Designing a minibinder for a Sordariomycetes ketoreductase domain

This site posed two chemical problems at once. It offered an exposed strand edge, whose backbone needed hydrogen-bond partners, and beside it a largely hydrophobic helical face, which needed nonpolar side chains of matching shape. The target was a ketoreductase (KR) domain-containing protein from Sordariomycetes, possibly just one domain of it, and the binder had 70 residues.

Target sequence: MADFWTEEVIADQKRDLPILATKENTAGGTYIVTGANSGLGLEAAKHYVALGAAKVILAVRNLASGENAKAEIEAATSTSGIAEVWHLDLASYDSVKAFASKATEELERIDAVIENAGVALDRFVLAEGHESSVTINVYSTFLLGILLLPKLKESAVKFGTLPI

Starting binder sequence: SEYDLEIELSFPRFEKDGKNYSIFTITPRPGKFAMILNIALEVPSEEEFESYKKLFEKMAEIFQKSYDLN

The predicted pose of the binder on its target:
Amino acid sequence: MADFWTEEVIADQKRDLPILATKENTAGGTYIVTGANSGLGLEAAKHYVALGAAKVILAVRNLASGENAKAEIEAATSTSGIAEVWHLDLASYDSVKAFASKATEELERIDAVIENAGVALDRFVLAEGHESSVTINVYSTFLLGILLLPKLKESAVKFGTLPI
Amino acid sequence: SEYDLEIELSFPRFEKDGKNYSIFTITPRPGKFAMILNIALEVPSEEEFESYKKLFEKMAEIFQKSYDLN
Repeated sequence: MADFWTEEVIADQKRDLPILATKENTAGGTYIVTGANSGLGLEAAKHYVALGAAKVILAVRNLASGENAKAEIEAATSTSGIAEVWHLDLASYDSVKAFASKATEELERIDAVIENAGVALDRFVLAEGHESSVTINVYSTFLLGILLLPKLKESAVKFGTLPI
Repeated sequence: SEYDLEIELSFPRFEKDGKNYSIFTITPRPGKFAMILNIALEVPSEEEFESYKKLFEKMAEIFQKSYDLN
């Protein structure tokens, strides 16, 4: 996964990011970024912190790698106390459900969720049992999105009006 | 309503190290809030690309139904 998100691919994705984040639409918000320890996820997290996010959840499988990413973000933005490291294992539906429950119950709001998944050089593989790291990661990404969607809707209704 | 869900789909394709990839993106947007699912996959053939595209189109329908129920 890290090899797929090279500097060239990250640069291409930055040009085509689906959300045009600005200080006005980002400040004070809460953001969840999966795959945040490298690649597109790390760059997105840096961007949100630099734009004044109140909270950025770094959803990562490896907590040590997540703490390294948090330190990199804090150094790059000269800002501490915003990035938080939460465990998420996309190879485990139970981990996905637990993460979504925690986010729904503990966060006041969710302004955006950026989910990143992918396999560098790997093919989609249908083997005996019909599960692979690619298949599970795709379905877990969908599951996490579906489970967080009610909180995203609630947040949009409650906090979606522009300040006057 | 301004909080009706709008869903954007994007399937940009690119080559890296002699292999063909696509980033399959679903962006459900209730107002100015957003969820972005980016799934990067190797797509060595048009058949595989179209199969994944159909999956994401179906997933967008599921997102819409789930949103309407909640």

All structures and binding changes described here were computed, and none was measured.

In the starting model, the binder's fourth strand paired with the target's backbone from D111 to V119. Side chains from that strand and from the binder's helix covered the target's helical surface between V138 and F159, while the second and third strands met the target near its N-terminus. Each mutant was made from, and compared with, the best design up to that point, called the working design. All replacements were in the binder.

Mutant 1 combined L41A and E48D. L41, on the fourth strand, had only grazed the target's V119 and V134, and E48, in the helix, had no lasting contact. Predicted binding was unchanged, and the starting design stayed. A41 brushed the target's F4, V119 and L121, D48 remained out of contact, and the binder's K32 left the target's G160. Neither replaced side chain seems to have contributed much.

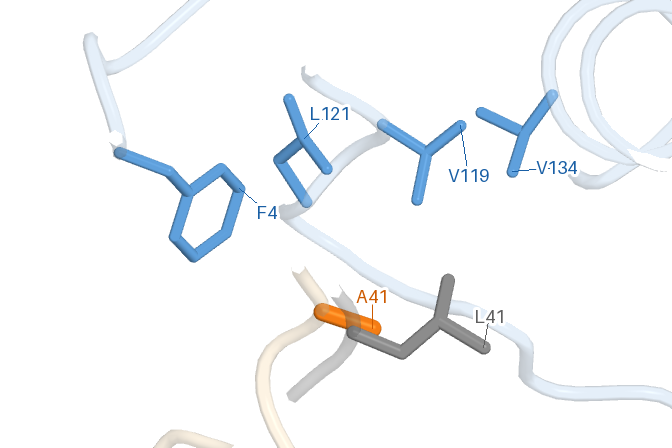
L41A near the target's F4, V119, L121 and V134, with the old side chain in gray, the new one in orange and target residues in blue. The close-ups each come from a single predicted structure, whose polar contacts are dashed; the text follows the consensus of the predictions, so the two can differ.

Mutant 2 carried F33W. At the start of the fourth strand, F33 had nestled among the target's I110, D111, L152, S155, A156, F159 and G160. The calculation disfavored the replacement, and it was dropped. W33 retained only D111, A156 and G160, and the binder's neighboring A34 lost its backbone hydrogen bond to D111. The larger indole probably fitted the hollow poorly and pried open this end of the strand pairing.

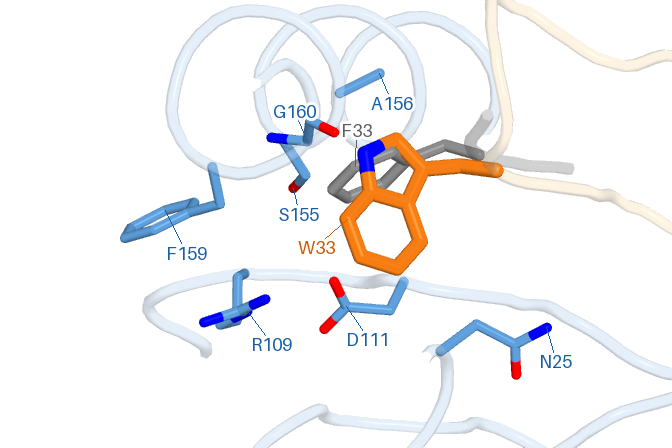
F33W with the target's D111, S155, A156, F159 and G160.

Mutant 3 joined M35Q and A40I, both on the fourth strand. M35 had filled a hydrophobic pocket formed by the target's V113, G145, L148, L149 and L152. A40 had touched the target's F4 and made backbone hydrogen bonds to A117 and V119. Predicted binding was reduced, so neither was kept. Q35 hydrogen-bonded to the target's E115 and the backbone of G145 but gave up the valine and all three leucines. I40 added the target's W5 and lost the bond to V119, and the binder's M59 came off I146. A polar amide in an oily pocket and a shortened strand pairing were both plausible costs, and this mutant could not separate them.

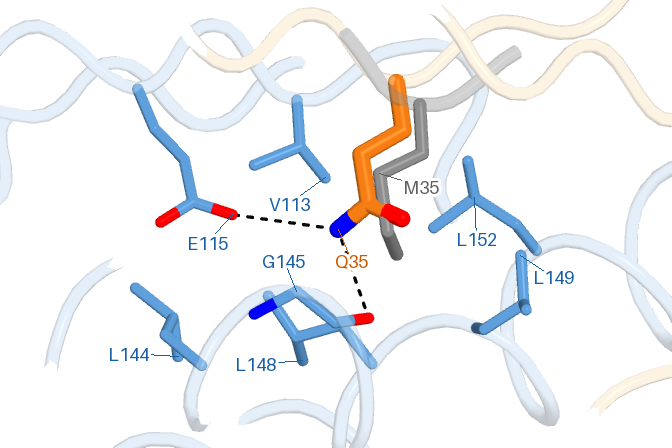
M35Q with the target's V113, E115, G145, L148, L149 and L152.

Mutant 4 carried A34F. A34 had engaged the target only through backbone hydrogen bonds to D111 and V113. Predicted binding was improved, and this became the working design. F34 kept both bonds and laid its ring against the target's I19, A112 and I114, although the binder's K32 lost touch with G160. Side chains alternate along a strand, so position 34 faced away from the pockets used by F33 and M35. The gain likely came from covering a second hydrophobic patch that alanine was too short to reach.

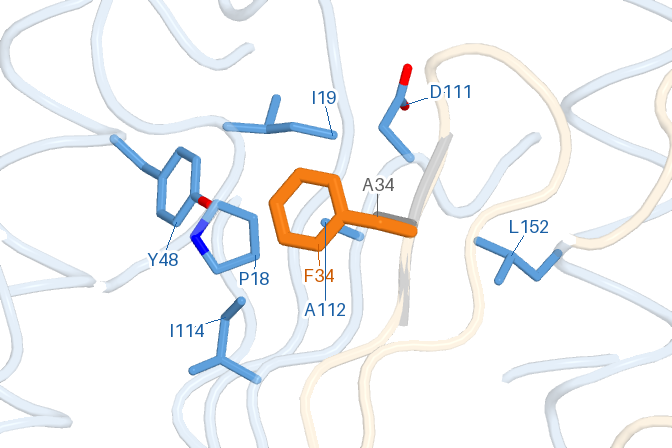
A34F with the target's I19, D111, A112 and I114.

Mutant 5 carried F63L, in the binder's helix. F63 had rested on the target's F142, G145, I146 and L149. The replacement made no appreciable difference to predicted binding and was not adopted. L63 held F142 and I146 while releasing the other two, and the binder's L37 lost contact with E115. A smaller hydrophobic side chain apparently covered enough of this surface.

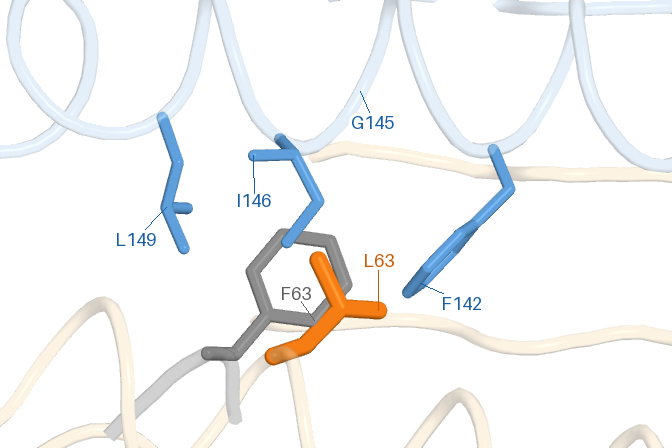
F63L with the target's F142, G145, I146 and L149.

Mutant 6 carried Y67F, near the end of the helix. Y67 had lain against the target's L149 and K153, with a backbone hydrogen bond to K153. The replacement was expected to hurt binding, and tyrosine stayed. F67 preserved all those interactions, and the only loss was a distant one, between the binder's I23 and the target's Q13. The contacts did not explain why removing the hydroxyl mattered.

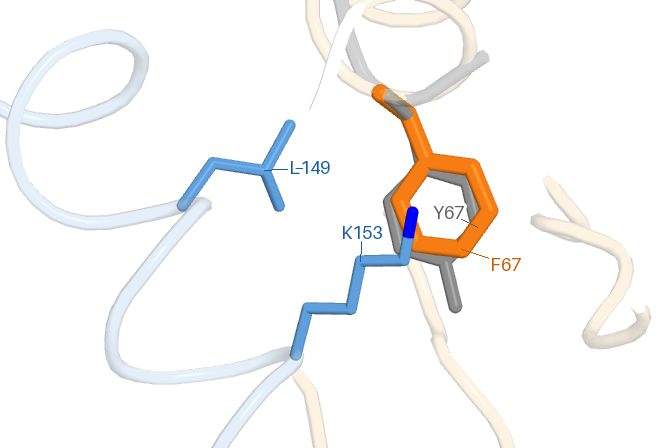
Y67F with the target's L149 and K153.

Mutant 7 paired Y21F with Y67R. Y21, on the third strand, had touched the target's F4 and A120, while Y67 had covered L149 and K153. Predicted binding was sharply reduced, and the pair was discarded. F21 met the target's M1 and F4. R67 kept the backbone bond to K153 but lost the side-chain packing. The binder's P30 also left L152 and A156 and its F33 left I110, while F34 picked up L20. Trading a ring for a positive charge near the target's lysine may have loosened this end of the interface, though neither replacement was isolated.

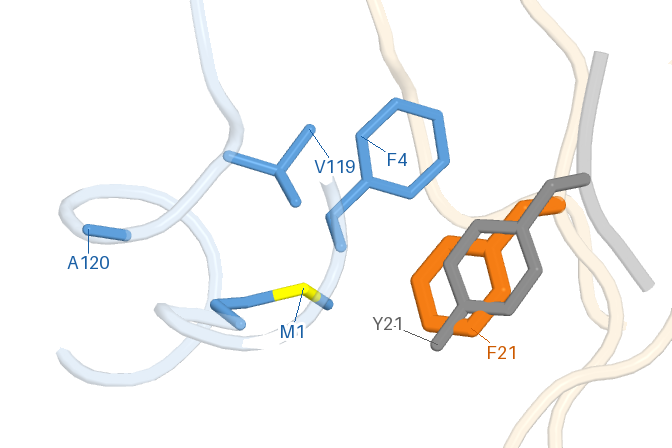
Y21F with the target's M1, F4, V119 and A120.

Mutant 8 combined P30A and F33V. P30, at the end of the third strand, had touched the target's L152 and A156, and F33 had occupied the adjacent hollow. The calculation neither favored nor disfavored the pair, and the working design stood. A30 only skimmed A156, and V33 retained D111, L152, S155 and A156. Elsewhere, the binder's I26 gained the target's F142, and I39 gained A117 and F142, which may have offset the losses. Position 33 appeared to accept a smaller side chain more readily than a larger one, at least alongside A30.

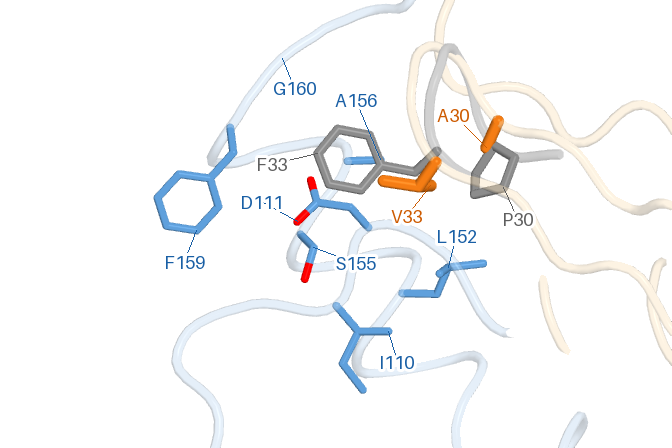
F33V and P30A with the target's I110, D111, L152, S155, A156 and F159.

Mutant 9 combined D17V and M35Q. D17 sat in a loop with no persistent target contact, whereas M35 filled the leucine-lined pocket. Predicted binding was greatly reduced, and both were set aside. The binder shifted on the target, leaving Q35 with just a hydrogen bond to the backbone of L152, while V17 remained out of contact. The binder's F14, P30 and F33 lost V9, L152 and I110 respectively, and new contacts by F34, L37 and I39 did not compensate. Both mutants containing Q35 had now lost ground, suggesting that the pocket needed a nonpolar occupant, although an indirect effect of D17V could not be excluded.

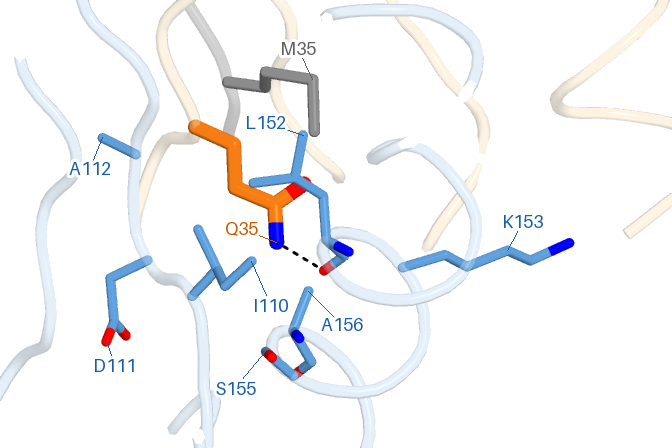
M35Q with the target's D111, A112, L152, K153 and A156, the old binder laid onto the new pose.

Mutant 10 paired P30I with E42P. P30 had rested on the target's L152 and A156, and E42, at the far end of the fourth strand, had made no regular contact. The calculation favored this mutant, which became the working design, carrying both replacements along with A34F. I30 kept the proline's partners and added the target's K153, while P42 lightly touched L121. Isoleucine may have covered the target helix more fully, and proline may have stiffened the strand's end, but their contributions were not separated.

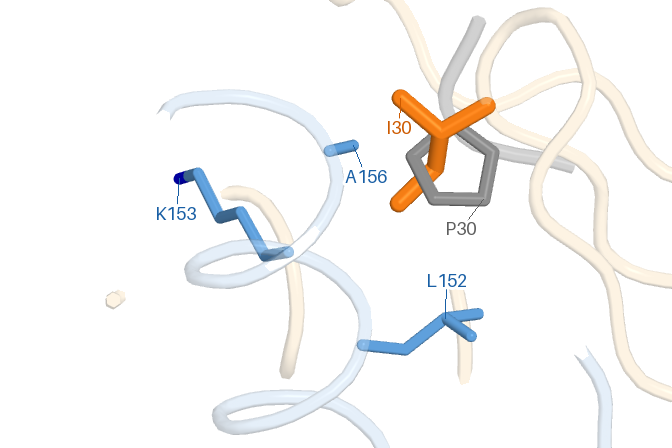
P30I with the target's L152, K153 and A156.

Mutant 11 carried I26L, on the third strand. I26 had no sustained target contact in the working design. Predicted binding stayed level, and isoleucine was retained. L26 made no sustained contact either, so exchanging these isomers probably changed little that the target encountered.

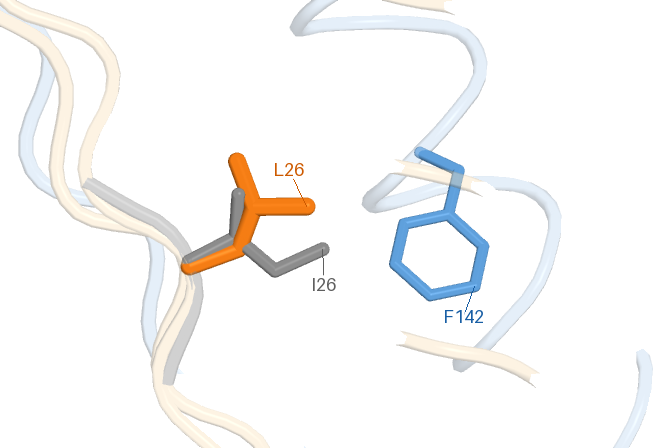
I26L near the target's F142.

Mutant 12 carried F63W. F63 had spanned the target's F142, G145, I146 and L149. This replacement was expected to hurt binding and was not kept. W63 touched only G145 and I146. Leucine had also lost contacts here without a penalty, but had kept F142. The difference may have lain in that contact, or in the difficulty of fitting an indole between two helices.

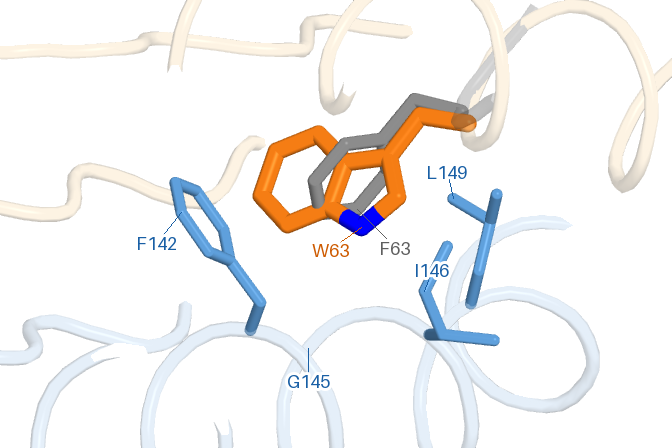
F63W with the target's F142, G145, I146 and L149.

Mutant 13 combined E2R and Y21Q. E2, in the N-terminal loop, had stayed clear of the target, and Y21 now touched the target's F4 and L121. Predicted binding was unchanged, as was the working design. R2 found no partner, and Q21 kept F4 but lost L121. An aromatic ring at position 21 therefore seemed dispensable.

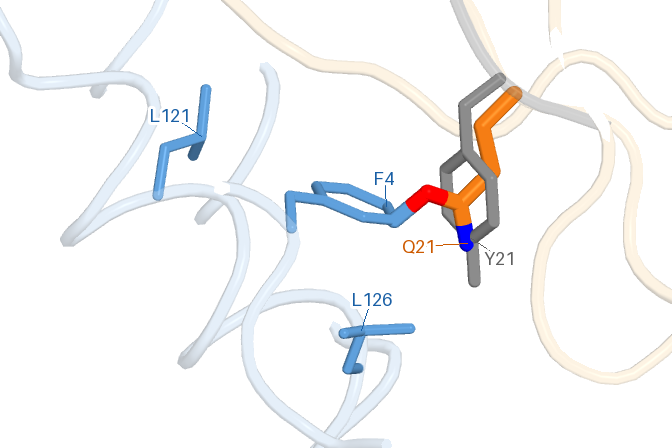
Y21Q with the target's F4, L121 and L126.

Mutant 14 paired Y21F with S66M. Y21 had leaned on the target's F4 and L121, and S66, in the helix, had just skirted I146 and L149. The pair was expected neither to help nor to hurt, and was not carried forward. F21 moved to the target's V9, M66 settled against I146, and the binder's F34 lost P18. These may have been roughly equal trades at the edges of the interface.

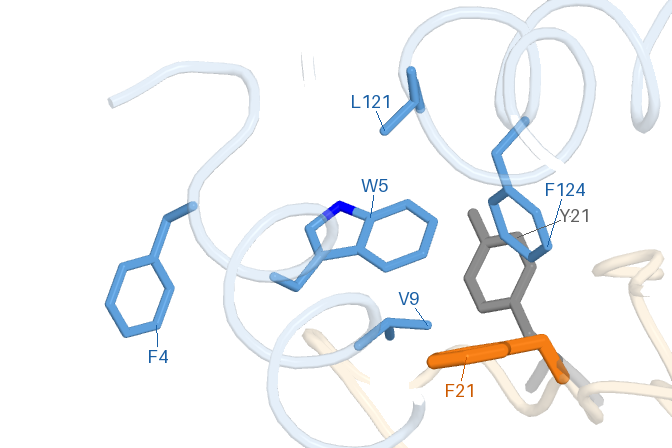
Y21F with the target's F4, V9 and L121.

Mutant 15 carried N38R, in the middle of the fourth strand. N38 had hydrogen-bonded to the target's Q13 and N116, and its backbone had paired with E115 and A117. Predicted binding held steady, and asparagine stayed. R38 lay against Q13 and lost both side-chain hydrogen bonds, but the backbone pairing survived. The main chain probably mattered more here than the side chain.

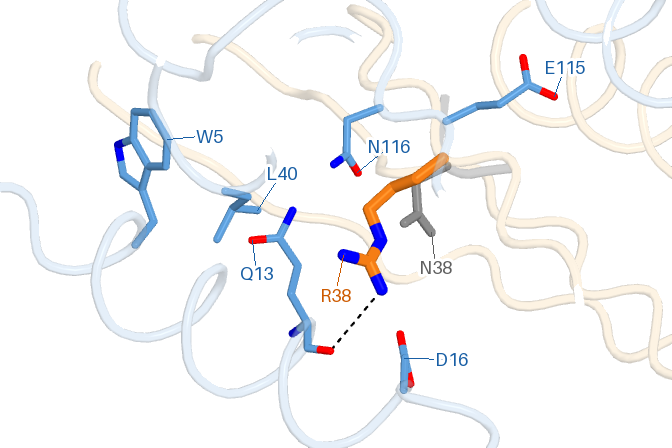
N38R with the target's Q13, E115 and N116.

Mutant 16 combined E2K and Y21F. E2 had been out of contact, and Y21 had touched the target's F4 and L121. The calculation showed no preference, so the working design remained. K2 reached the target's P163, and F21 kept only L121. Y21F had now been tolerated in two mutants, which cast suspicion on Y67R in mutant 7, though the backgrounds differed and Y67R was never tested alone.

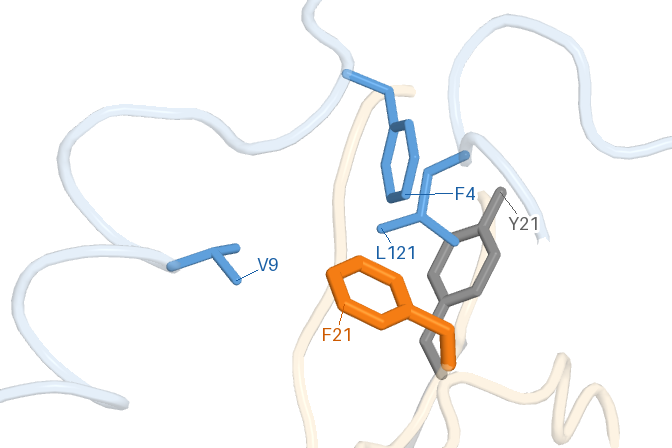
Y21F with the target's F4, V9 and L121.

The best design was mutant 10, carrying P30I, A34F and E42P. Its predicted binding was greatly improved over the start, and its interface was modelled with confidence.

Final binder sequence: SEYDLEIELSFPRFEKDGKNYSIFTITPRIGKFFMILNIALPVPSEEEFESYKKLFEKMAEIFQKSYDLN

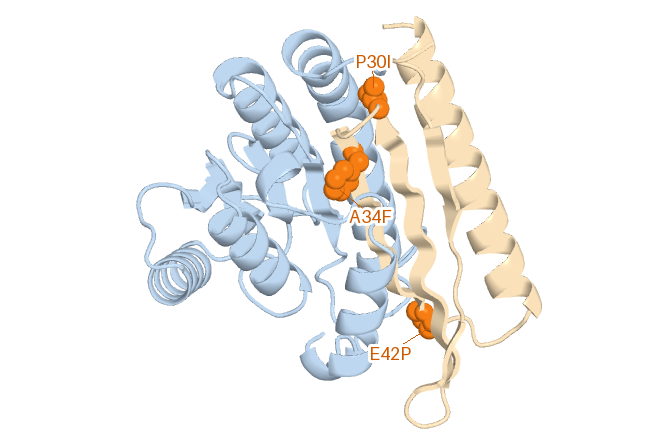
The final complex, with the target in pale blue, the binder in pale orange and the side chains changed by P30I, A34F and E42P as orange spheres.

Overall, the predictions favored a binder strand paired with the target's edge from D111 to A117, with hydrophobic side chains on both faces. On one face, the binder's M35 filled the pocket lined by the target's V113, L148, L149 and L152, and F33 lay in the hollow by I110 and A156. On the other, F34 covered the target's I19 and A112, the only gain traceable to a single replacement. In the binder's helix, position 63 suited phenylalanine or leucine against the target's F142 and I146, and position 67 did best as tyrosine against L149 and K153. Isoleucine at 30 and proline at 42 were favored as a pair, while binder positions 2, 21, 26 and 38 appeared permissive.

The calculation disfavored tryptophan at 33 or 63, phenylalanine at 67, and every mutant containing glutamine at 35 or arginine at 67. The predictions thus pointed toward preserving the backbone pairing and covering bare hydrophobic surface, and away from enlarging rings that already fitted or putting polar groups into the leucine-lined pocket.